Target, a DUF1492 domain-containing protein: MTTDKYLSQISRIDHAIANKLEEIKRLSDMATSISISPKEVDVQSSGNPDKMGSAVSKIVDLQNEVQKLVDELVDKRRIIISQIDSMDNTDVYIVLSSHYVNGKDWNLISVEMKYSYRNIMKLRKRALQEFERRYGQLYSEKSA
Starting binder, a helical minibinder of 76 residues: SLRELFREVVEAFRRGEVTREELRRYLEELIREAFREGQDPFAVRLHNLALELYYMLNHGGDVRRIEEILIRAYEE

Here is the predicted structure of the unmutated complex.
């Protein structure tokens, strides 16, 4: 596992949680939309108990998945934030925290740190190398 | 909006005891809406807070303690 992939775990889990919460919302809205009748034709499938029971079952399953993902995210965030906080160079910890913990894109970080985009990309490369030197043994790539 | 949702959640806490399941749903809504607002500093802070509180709730955290934390964050 590369350093970039290791640090990107936060973003990947964040997106997975968001996607599942959106699906929960969609299923919840669908379950309550039975009374919506945009056509005068009687939709005989409206109020179908099997569809409502299926939607409720799916919502419960998704909530359990979200619970597991939030547990993983919070645990990984605590570890990764502690590792980034240990970095000696202020620019290194700011750039890693801003991108990998707070989800800022590199253009925004360039503006906030008042560095050119090219200099941010150089800092990113140095920051990843320094992080790997310090913590790479915990996740280091096993294959070449 | 995220700020309107946050106000509604806090007002629900103040009106009466919220059940553990109701609190779980409120936190899920806060997480979802805060994530949708992206890189906004308020949204980022609330997203992180809501995730931590959801974690606490999942591990037996006290409902009233979690409500108190949210109310304090809202007043700030």
């Amino acid at each position: 596992m590369t350093t970039d992939k290791y640090l990107s775990q936060i973003s990947r889990i964040d997106h997975a949680i968001a996607n599942k919460l959106e699906e929960i919302k969609r299923l919840s809205d669908m379950a309550t939309s039975i009374s919506i009748s945009p056509k005068e034709v009687d939709v005989q499938s409206s109020g179908n108990p099997d569809k409502m029971g299926s939607a409720v079952s799916k919502i419960v399953d998704l909530q359990n998945e979200v619970q597991k993902l939030v547990d993983e995210l919070v645990d990984k965030r605590r570890i990764i934030i502690s590792q980034i906080d240990s970095m000696d160079n202020t620019d290194v910890y700011i750039v890693l925290s801003s991108h990998y913990v707070n989800g800022k894109d590199w253009n925004l970080i360039s503006v906030e740190m008042k560095y050119s985009y090219r200099n941010i990309m150089k800092l990113r490369k140095r920051a990843l190398q320094e992080f790997e030197r310090r913590y790479g043994q915990l996740y280091s790539e096993k294959s070449a | 909006s995220l700020r309107e949702l946050f106000r509604e959640v806090v007002e629900a806490f103040r009106r009466g005891e919220v059940t553990r399941e109701e609190l779980r749903r409120y936190l899920e809504e806060l997480i979802r809406e805060a994530f949708r607002e992206g890189q906004d500093p308020f949204a980022v802070r609330l997203h992180n807070l809501a995730l931590e509180l959801y974690y606490m709730l999942n591990h037996g955290g006290d409902v009233r303690r979690i409500e108190e934390i949210l109310i304090r964050a809202y007043e700030e």

Everything here, structures and outcomes alike, is computed by a model judging the interface; nothing has been measured.

The binder meets a largely helical face of the target. One target helix offers Asp14, Ala18, Leu21, Glu22 and Lys25. Another offers Val66, Gln67, Val70, Asp71, Leu73, Val74, Asp75, Arg77 and Arg78. At one edge lie Asn102, Lys104, Asp105 and Leu108. The site is therefore a greasy strip bordered by charged and polar groups. The binder covers it with its helices 2 and 3 and the loop between them.

Each candidate below is made from the baseline, meaning the best design so far, and is compared with it.

## Candidate 1: Phe35His and Leu51Ala

This pair is predicted to bind about as well as the starting design, which stays the baseline. In the baseline, Phe35 on helix 2 lies against target Asp14, His15 and Ala18, while Leu51 on helix 3 covers Val70 and Leu73. In the candidate the binder sits differently: His35 hydrogen-bonds to Asn64 and touches Gln67, and Ala51 rests on Leu21. The new contacts may simply offset the lost ones.

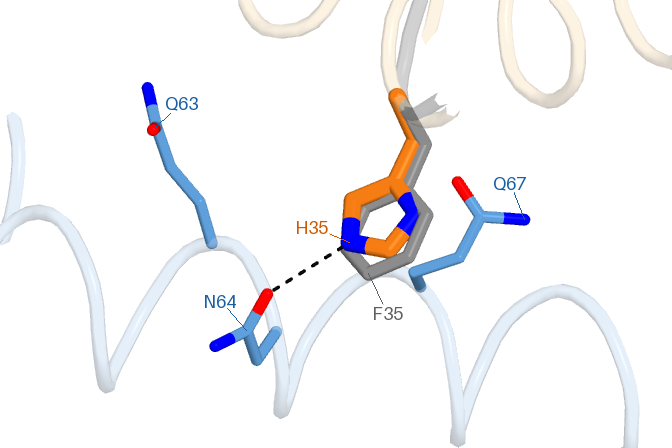
Close-up of Phe35His, with the old side chain gray, the new one orange and target residues Gln63, Asn64 and Gln67 blue. Each close-up shows one of several predicted models, with close polar atoms joined by dashes; some don't hold up in repeat predictions, and the text doesn't count them.

## Candidate 2: Gln39Tyr, Leu51Asp and Tyr55Leu

Predicted affinity is far lower, and the baseline stands. There, Gln39 in the loop touches Lys104 and Leu108 and its side chain hydrogen-bonds to the backbone of Asp105. Leu51 covers Val70 and Leu73; Tyr55 lies on Asp71 and Val74 and hydrogen-bonds to Asp75. The model finds no clear placement for the candidate. One likely factor is Asp51, which would put a negative charge against greasy Val70 and Leu73, but the three changes are not separated.

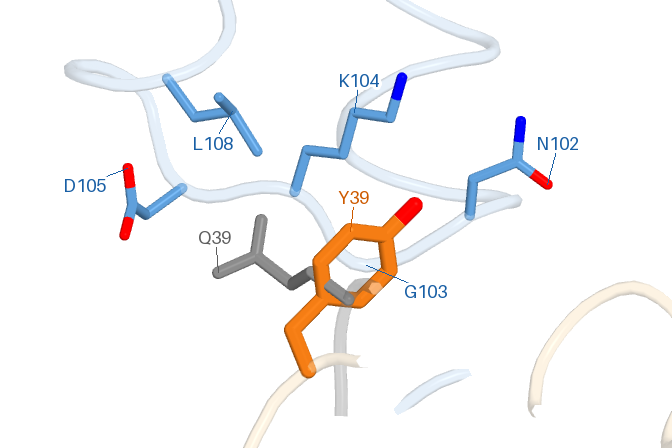
Close-up of Gln39Tyr, with target residues Asn102, Gly103, Lys104, Asp105 and Leu108.

## Candidate 3: Tyr54Trp

This single change is predicted to weaken binding severely, so the baseline is kept. Tyr54, on helix 3, normally rests on Val66 and Val70. Trp54 touches Ile17, Val70 and Leu73 instead, and the whole binder shifts. Trp is larger than Tyr, so it may not fit without that shift, and the extra greasy contact does not make up for it.

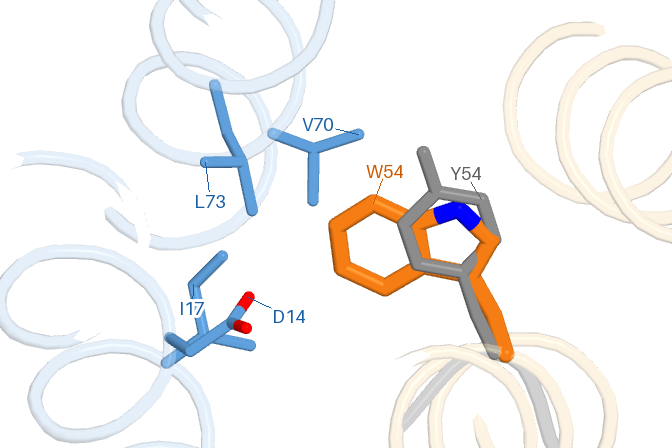
Close-up of Tyr54Trp, with target residues Asp14, Ile17, Val70 and Leu73.

## Candidate 4: Arg32Lys and Tyr55Asn

The pair is computed to be strongly unfavorable, and the baseline does not change. Arg32 on helix 2 lies over Leu21, Glu22 and Lys25, with its positive charge close to that of Lys25. Tyr55 contacts Asp71 and Val74 and hydrogen-bonds to Asp75. No reliable placement emerges for the candidate. Lys32 keeps the positive charge, whereas Asn55 gives up an aromatic ring, which may be the greater loss; the pair cannot prove it.

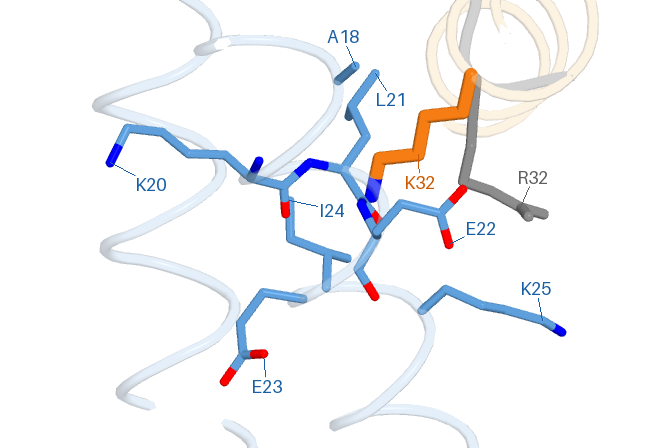
Close-up of Arg32Lys, with target residues Ala18, Lys20, Leu21, Glu22, Glu23, Ile24 and Lys25.

## Candidate 5: Glu29Asp

Here the complex is predicted to be more stable, and this design becomes the baseline. Yet residue 29, on helix 2, has no lasting contact with the target before or after, and the negative charge is kept. The visible gain is elsewhere: the side chain of Asn58 now hydrogen-bonds to the backbone of Gln67. How a shorter acid at 29 would bring that about, the contacts do not show.

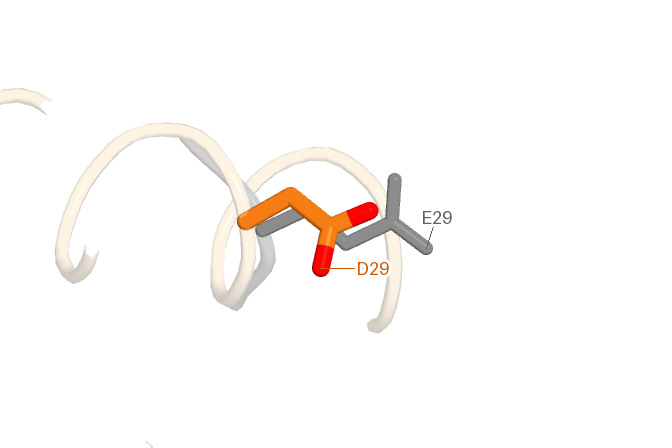
Close-up of Glu29Asp, with no target residue near enough to be drawn.

## Candidate 6: Arg45Lys

Predicted affinity is essentially unchanged, and the baseline stays. Neither Arg45 nor Lys45, on helix 3, holds a lasting contact with the target. Swapping one positive side chain for another away from the interface would be expected to matter little.

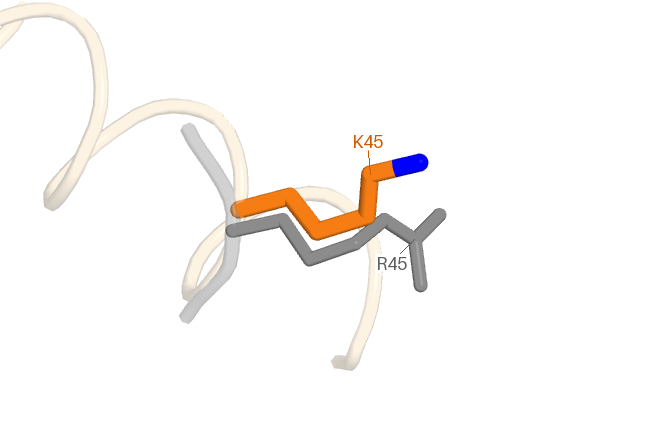
Close-up of Arg45Lys, with no target residue near enough to be drawn.

## Candidate 7: Asn58Val

The change is computed to be neutral, leaving the baseline in place. Asn58, on helix 3, touches Gln67 and hydrogen-bonds to its backbone and to Asp71. Val58 cannot make side-chain hydrogen bonds and keeps only the contact with Gln67. Tyr55 also loses its hydrogen bond to Asp75, and Leu51 its contact with Val70. In return, Arg24 reaches Gln63 and Glu28 hydrogen-bonds to it, which may balance the account.

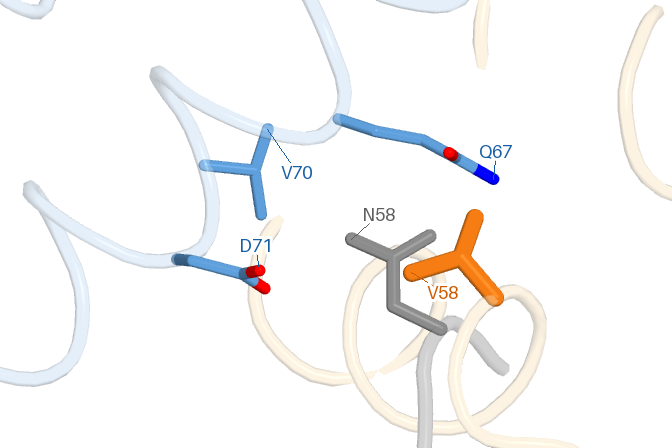
Close-up of Asn58Val, with target residues Gln67, Val70 and Asp71.

## Candidate 8: Glu28Asp, Asn48Lys and Leu51Met

Together these are predicted to destabilize the complex greatly, and the baseline holds. It has Glu28 against Leu21, Asn48 hydrogen-bonded to Arg77, and Leu51 on Val70 and Leu73. In the candidate the binder moves: Asp28 meets Thr90, Lys48 has no lasting partner, and Met51 only grazes Ile94. Lys48 would bring a second positive charge towards Arg77, a possible reason for the move, though the three are untested apart.

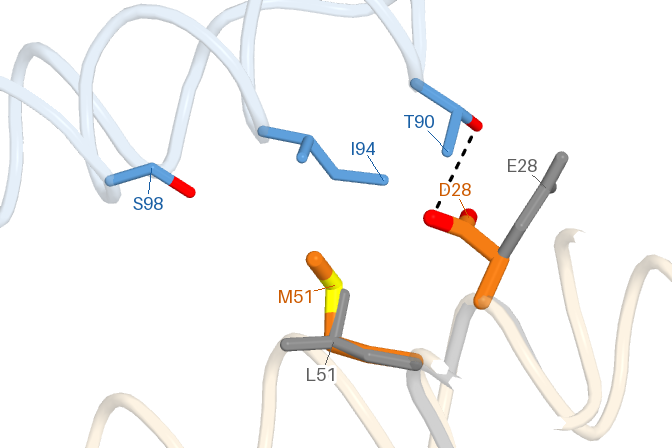
Close-up of Leu51Met and Glu28Asp, with target residues Thr90, Ile94 and Ser98.

## Candidate 9: Arg24Ser, Ile31Phe and Phe35His

This trio is predicted to bind far worse, so the baseline remains. In it, Arg24 lies on Gln67, Ile31 on Leu21, and Phe35 on Asp14, His15 and Ala18. The candidate has no dependable placement. Phe35His came at no net cost in candidate 1, so it is not an obvious culprit. Phe31 is bulkier than Ile and may crowd Leu21, but that remains a guess.

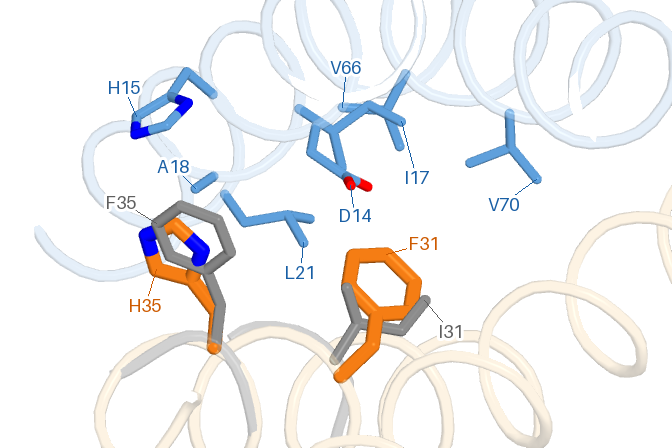
Close-up of Phe35His and Ile31Phe, with target residues Asp14, His15, Ile17, Ala18, Leu21, Val66 and Val70.

## Candidate 10: Arg24His, Glu28Asn and Arg32Lys

Binding is predicted to weaken a great deal, and the baseline is untouched. Its Arg24 rests on Gln67, Glu28 on Leu21, and Arg32 on Leu21, Glu22 and Lys25. Again the model cannot place the candidate with confidence, so there are no new contacts to read. Which of the three helix 2 changes does the harm is unknown.

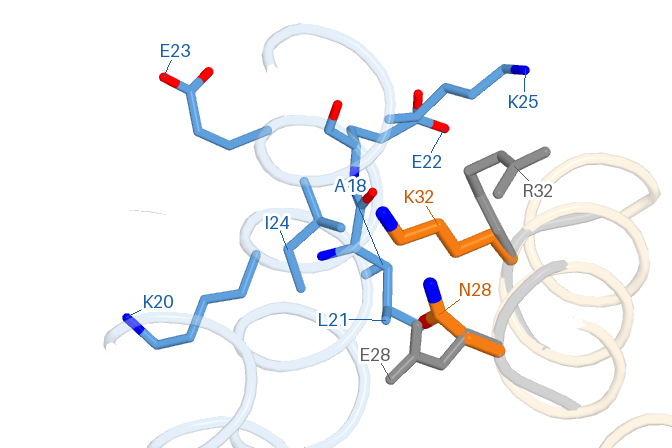
Close-up of Arg32Lys and Glu28Asn, with target residues Ala18, Lys20, Leu21, Glu22, Glu23, Ile24 and Lys25.

## Candidate 11: Tyr54Trp

The change from candidate 3 returns, now on the baseline carrying Asp29, and is again computed to be highly unfavorable. The baseline stays. Tyr54 here touches Val66, Gln67 and Val70; Trp54 leaves the binder without a trustworthy placement. The larger ring system again seems a poor fit.

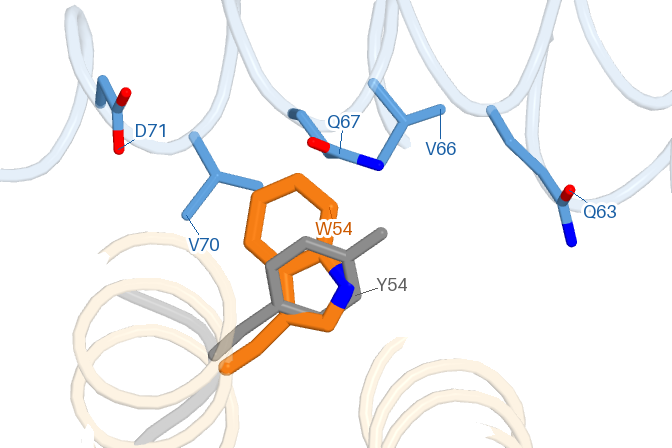
Close-up of Tyr54Trp, with target residues Gln63, Val66, Gln67, Val70 and Asp71.

## Candidate 12: Arg24Glu and Arg32Ser

Predicted affinity is about level, and the baseline is retained. Arg24 lies on Gln67, and Glu24 hydrogen-bonds to it instead. Arg32 spans Leu21, Glu22 and Lys25, while the small Ser32 reaches only Leu21. Asn58 loses its hydrogen bonds to Asp71 and the Gln67 backbone. Removing a positive charge near Lys25 may help offset these losses.

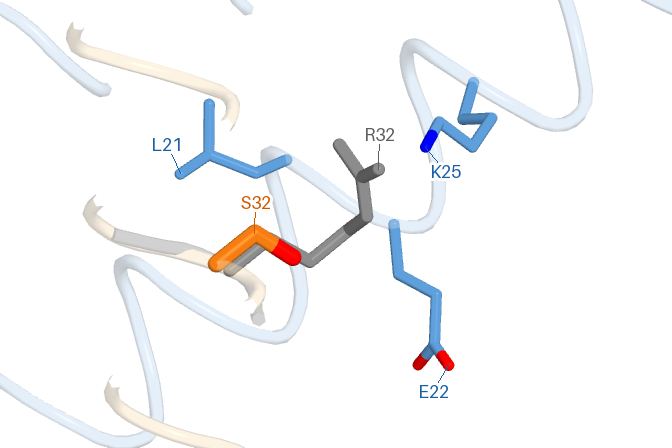
Close-up of Arg32Ser, with target residues Leu21, Glu22 and Lys25.

## Candidate 13: Phe35His and His47Lys

The pair is predicted to strengthen binding and becomes the new baseline. Phe35 touches Asp14, His15 and Ala18; His35 keeps the last two and hydrogen-bonds to Asp14. On helix 3, His47 barely reaches Asp14, whereas Lys47 forms a salt bridge with it. Two polar partners for one acid plausibly explain the gain, even though His59 loses its hydrogen bond to Asp71. The share of each change is unknown.

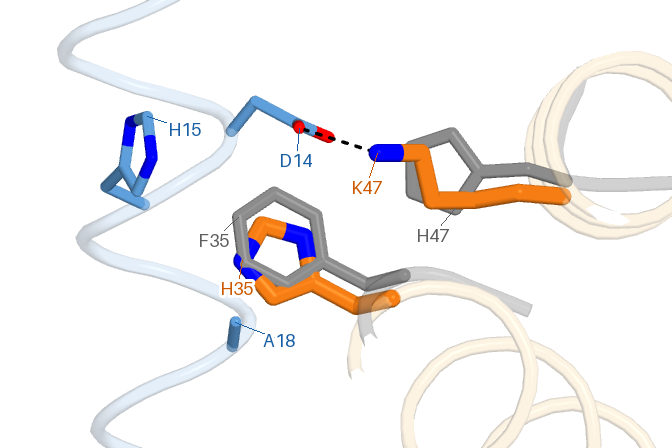
Close-up of Phe35His and His47Lys, with target residues Asp14, His15 and Ala18.

## Candidate 14: Ala73Glu

No real difference is predicted, and the baseline carries on. Residue 73 is on helix 4, away from the target, and neither Ala nor Glu makes a lasting contact. A new charge there has nothing nearby on the target to act on.

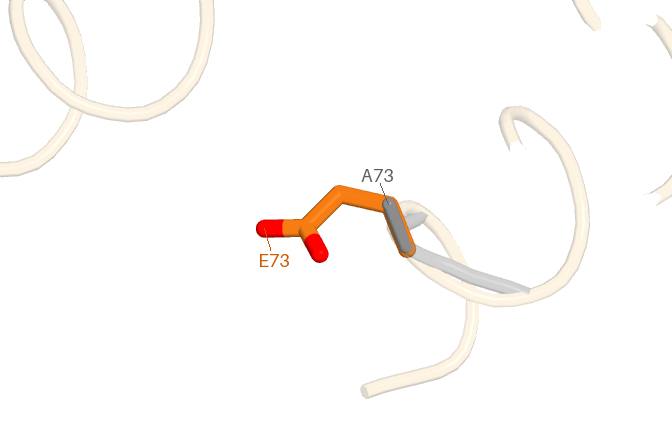
Close-up of Ala73Glu, with no target residue near enough to be drawn.

## Candidate 15: Ala34Gly, Val44Ile and Leu46Ile

This candidate is predicted to bind better and replaces the baseline. Residues 34 and 46 have no lasting target contact before or after. On helix 3, Val44 just grazes Asn102, while the slightly larger Ile44 lies against Lys104. Nearby, the side chains of Gln39 and Asn48 gain hydrogen bonds to the backbones of Gly103 and Asn102. Better contact with this loop may account for the gain, but the three changes are not separated.

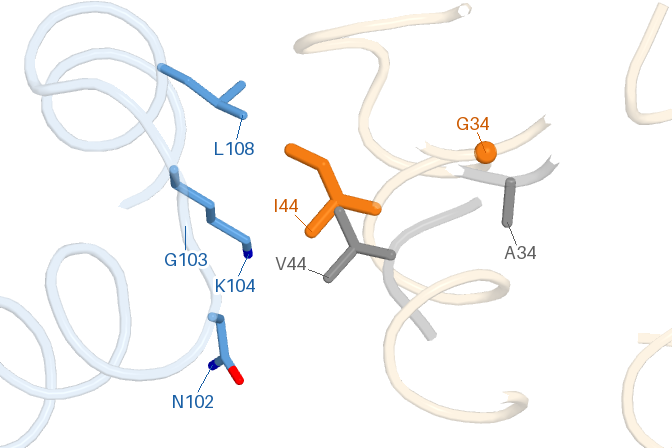
Close-up of Val44Ile and Ala34Gly, with target residues Asn102, Gly103, Lys104 and Leu108.

## Candidate 16: Glu28Ser and His59Phe

The pair is predicted to bind worse, and the baseline stays. Ser28 still touches Leu21, as Glu28 does. His59 hydrogen-bonds to Asp71, but Phe59 only brushes Asp75. Phe has no polar group to offer an acid, a likely part of the loss. His35 also turns from Asp14 to His15, and Arg24 leaves Gln67, although Arg32 gains a salt bridge with Glu22.

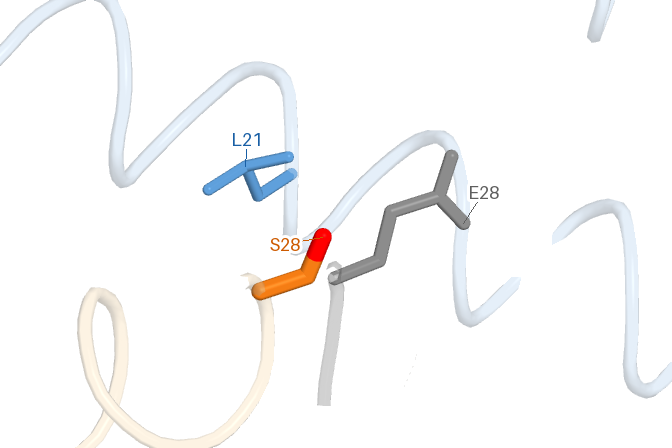
Close-up of Glu28Ser, with target residue Leu21.

## Candidate 17: Pro41Met and Asn48Leu

Predicted affinity is far lower, and the baseline is kept. Pro41, at the helix 3 end near the loop, only skims Leu108 and Glu112. Asn48 hydrogen-bonds through its side chain to the backbone of Asn102, something Leu48 cannot do. That may contribute, but the model gives no firm placement and the pair is not split.

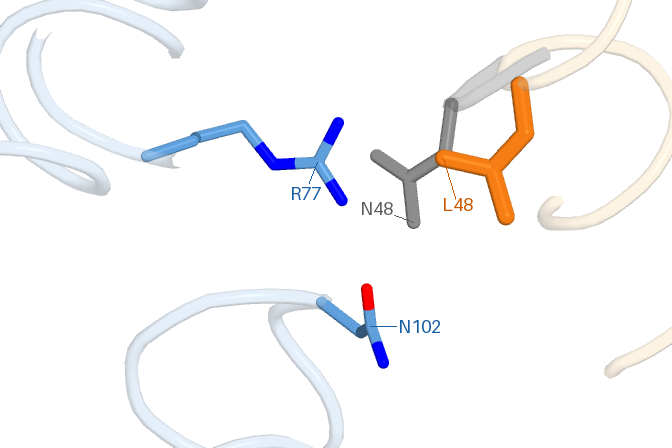
Close-up of Asn48Leu, with target residues Arg77 and Asn102.

## The design that stands

The overall best is candidate 15, which carries Glu29Asp, Ala34Gly, Phe35His, Val44Ile, Leu46Ile and His47Lys. It is predicted to bind far better than the starting design, with a confidently modelled interface.

Final binder: SLRELFREVVEAFRRGEVTREELRRYLEDLIREGHREGQDPFAIRIKNLALELYYMLNHGGDVRRIEEILIRAYEE

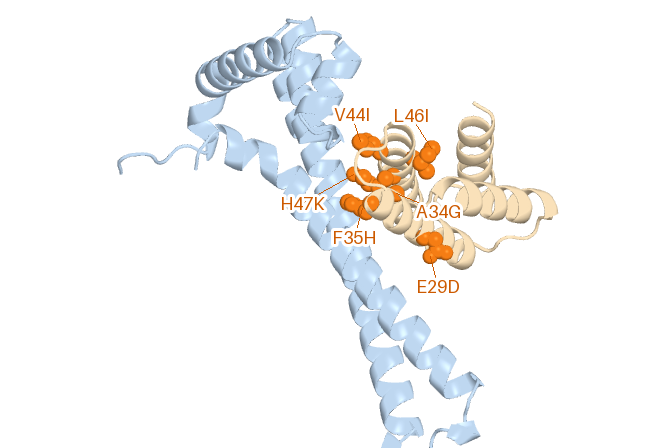
The whole final complex, with the target pale blue, the binder pale orange and the side chains that differ from the start shown as orange spheres.

## What this target wants from a binder

The predictions favor a greasy centre with matched polar groups around it. Position 54 gives the clearest lesson: keep Tyr, since Trp fails twice on its own. At 55, Tyr serves both Val74 and Asp75, and both designs that replace it do badly, though always alongside other changes. At 51, Leu suits Leu73; Ala is tolerated in one pair, while Asp and Met appear only in failing groups.

Target Asp14 favors polar or positive partners, here His35 and Lys47. His35 still depends on its company, as candidate 9 shows. Asp71 appears to favor a polar residue at 59, while 58 accepts Val at no predicted cost. Near the 102 to 105 loop, the predictions favor Gln39, Ile44 and Asn48; Lys or Leu at 48 occurs only in designs that fare far worse.

On helix 2, Ile31 and Glu28 both cover Leu21, and no design that alters either one improves. Arg32 is less strict, since Ser is tolerated alongside Glu24. Arg36 with Glu22, and Glu52 with Arg77 and Arg78, form salt bridges that are untested but sensible to keep. Above all, avoid oversized rings at 54, and be wary of charge against the greasy strip and of greasy side chains where a hydrogen bond is being made.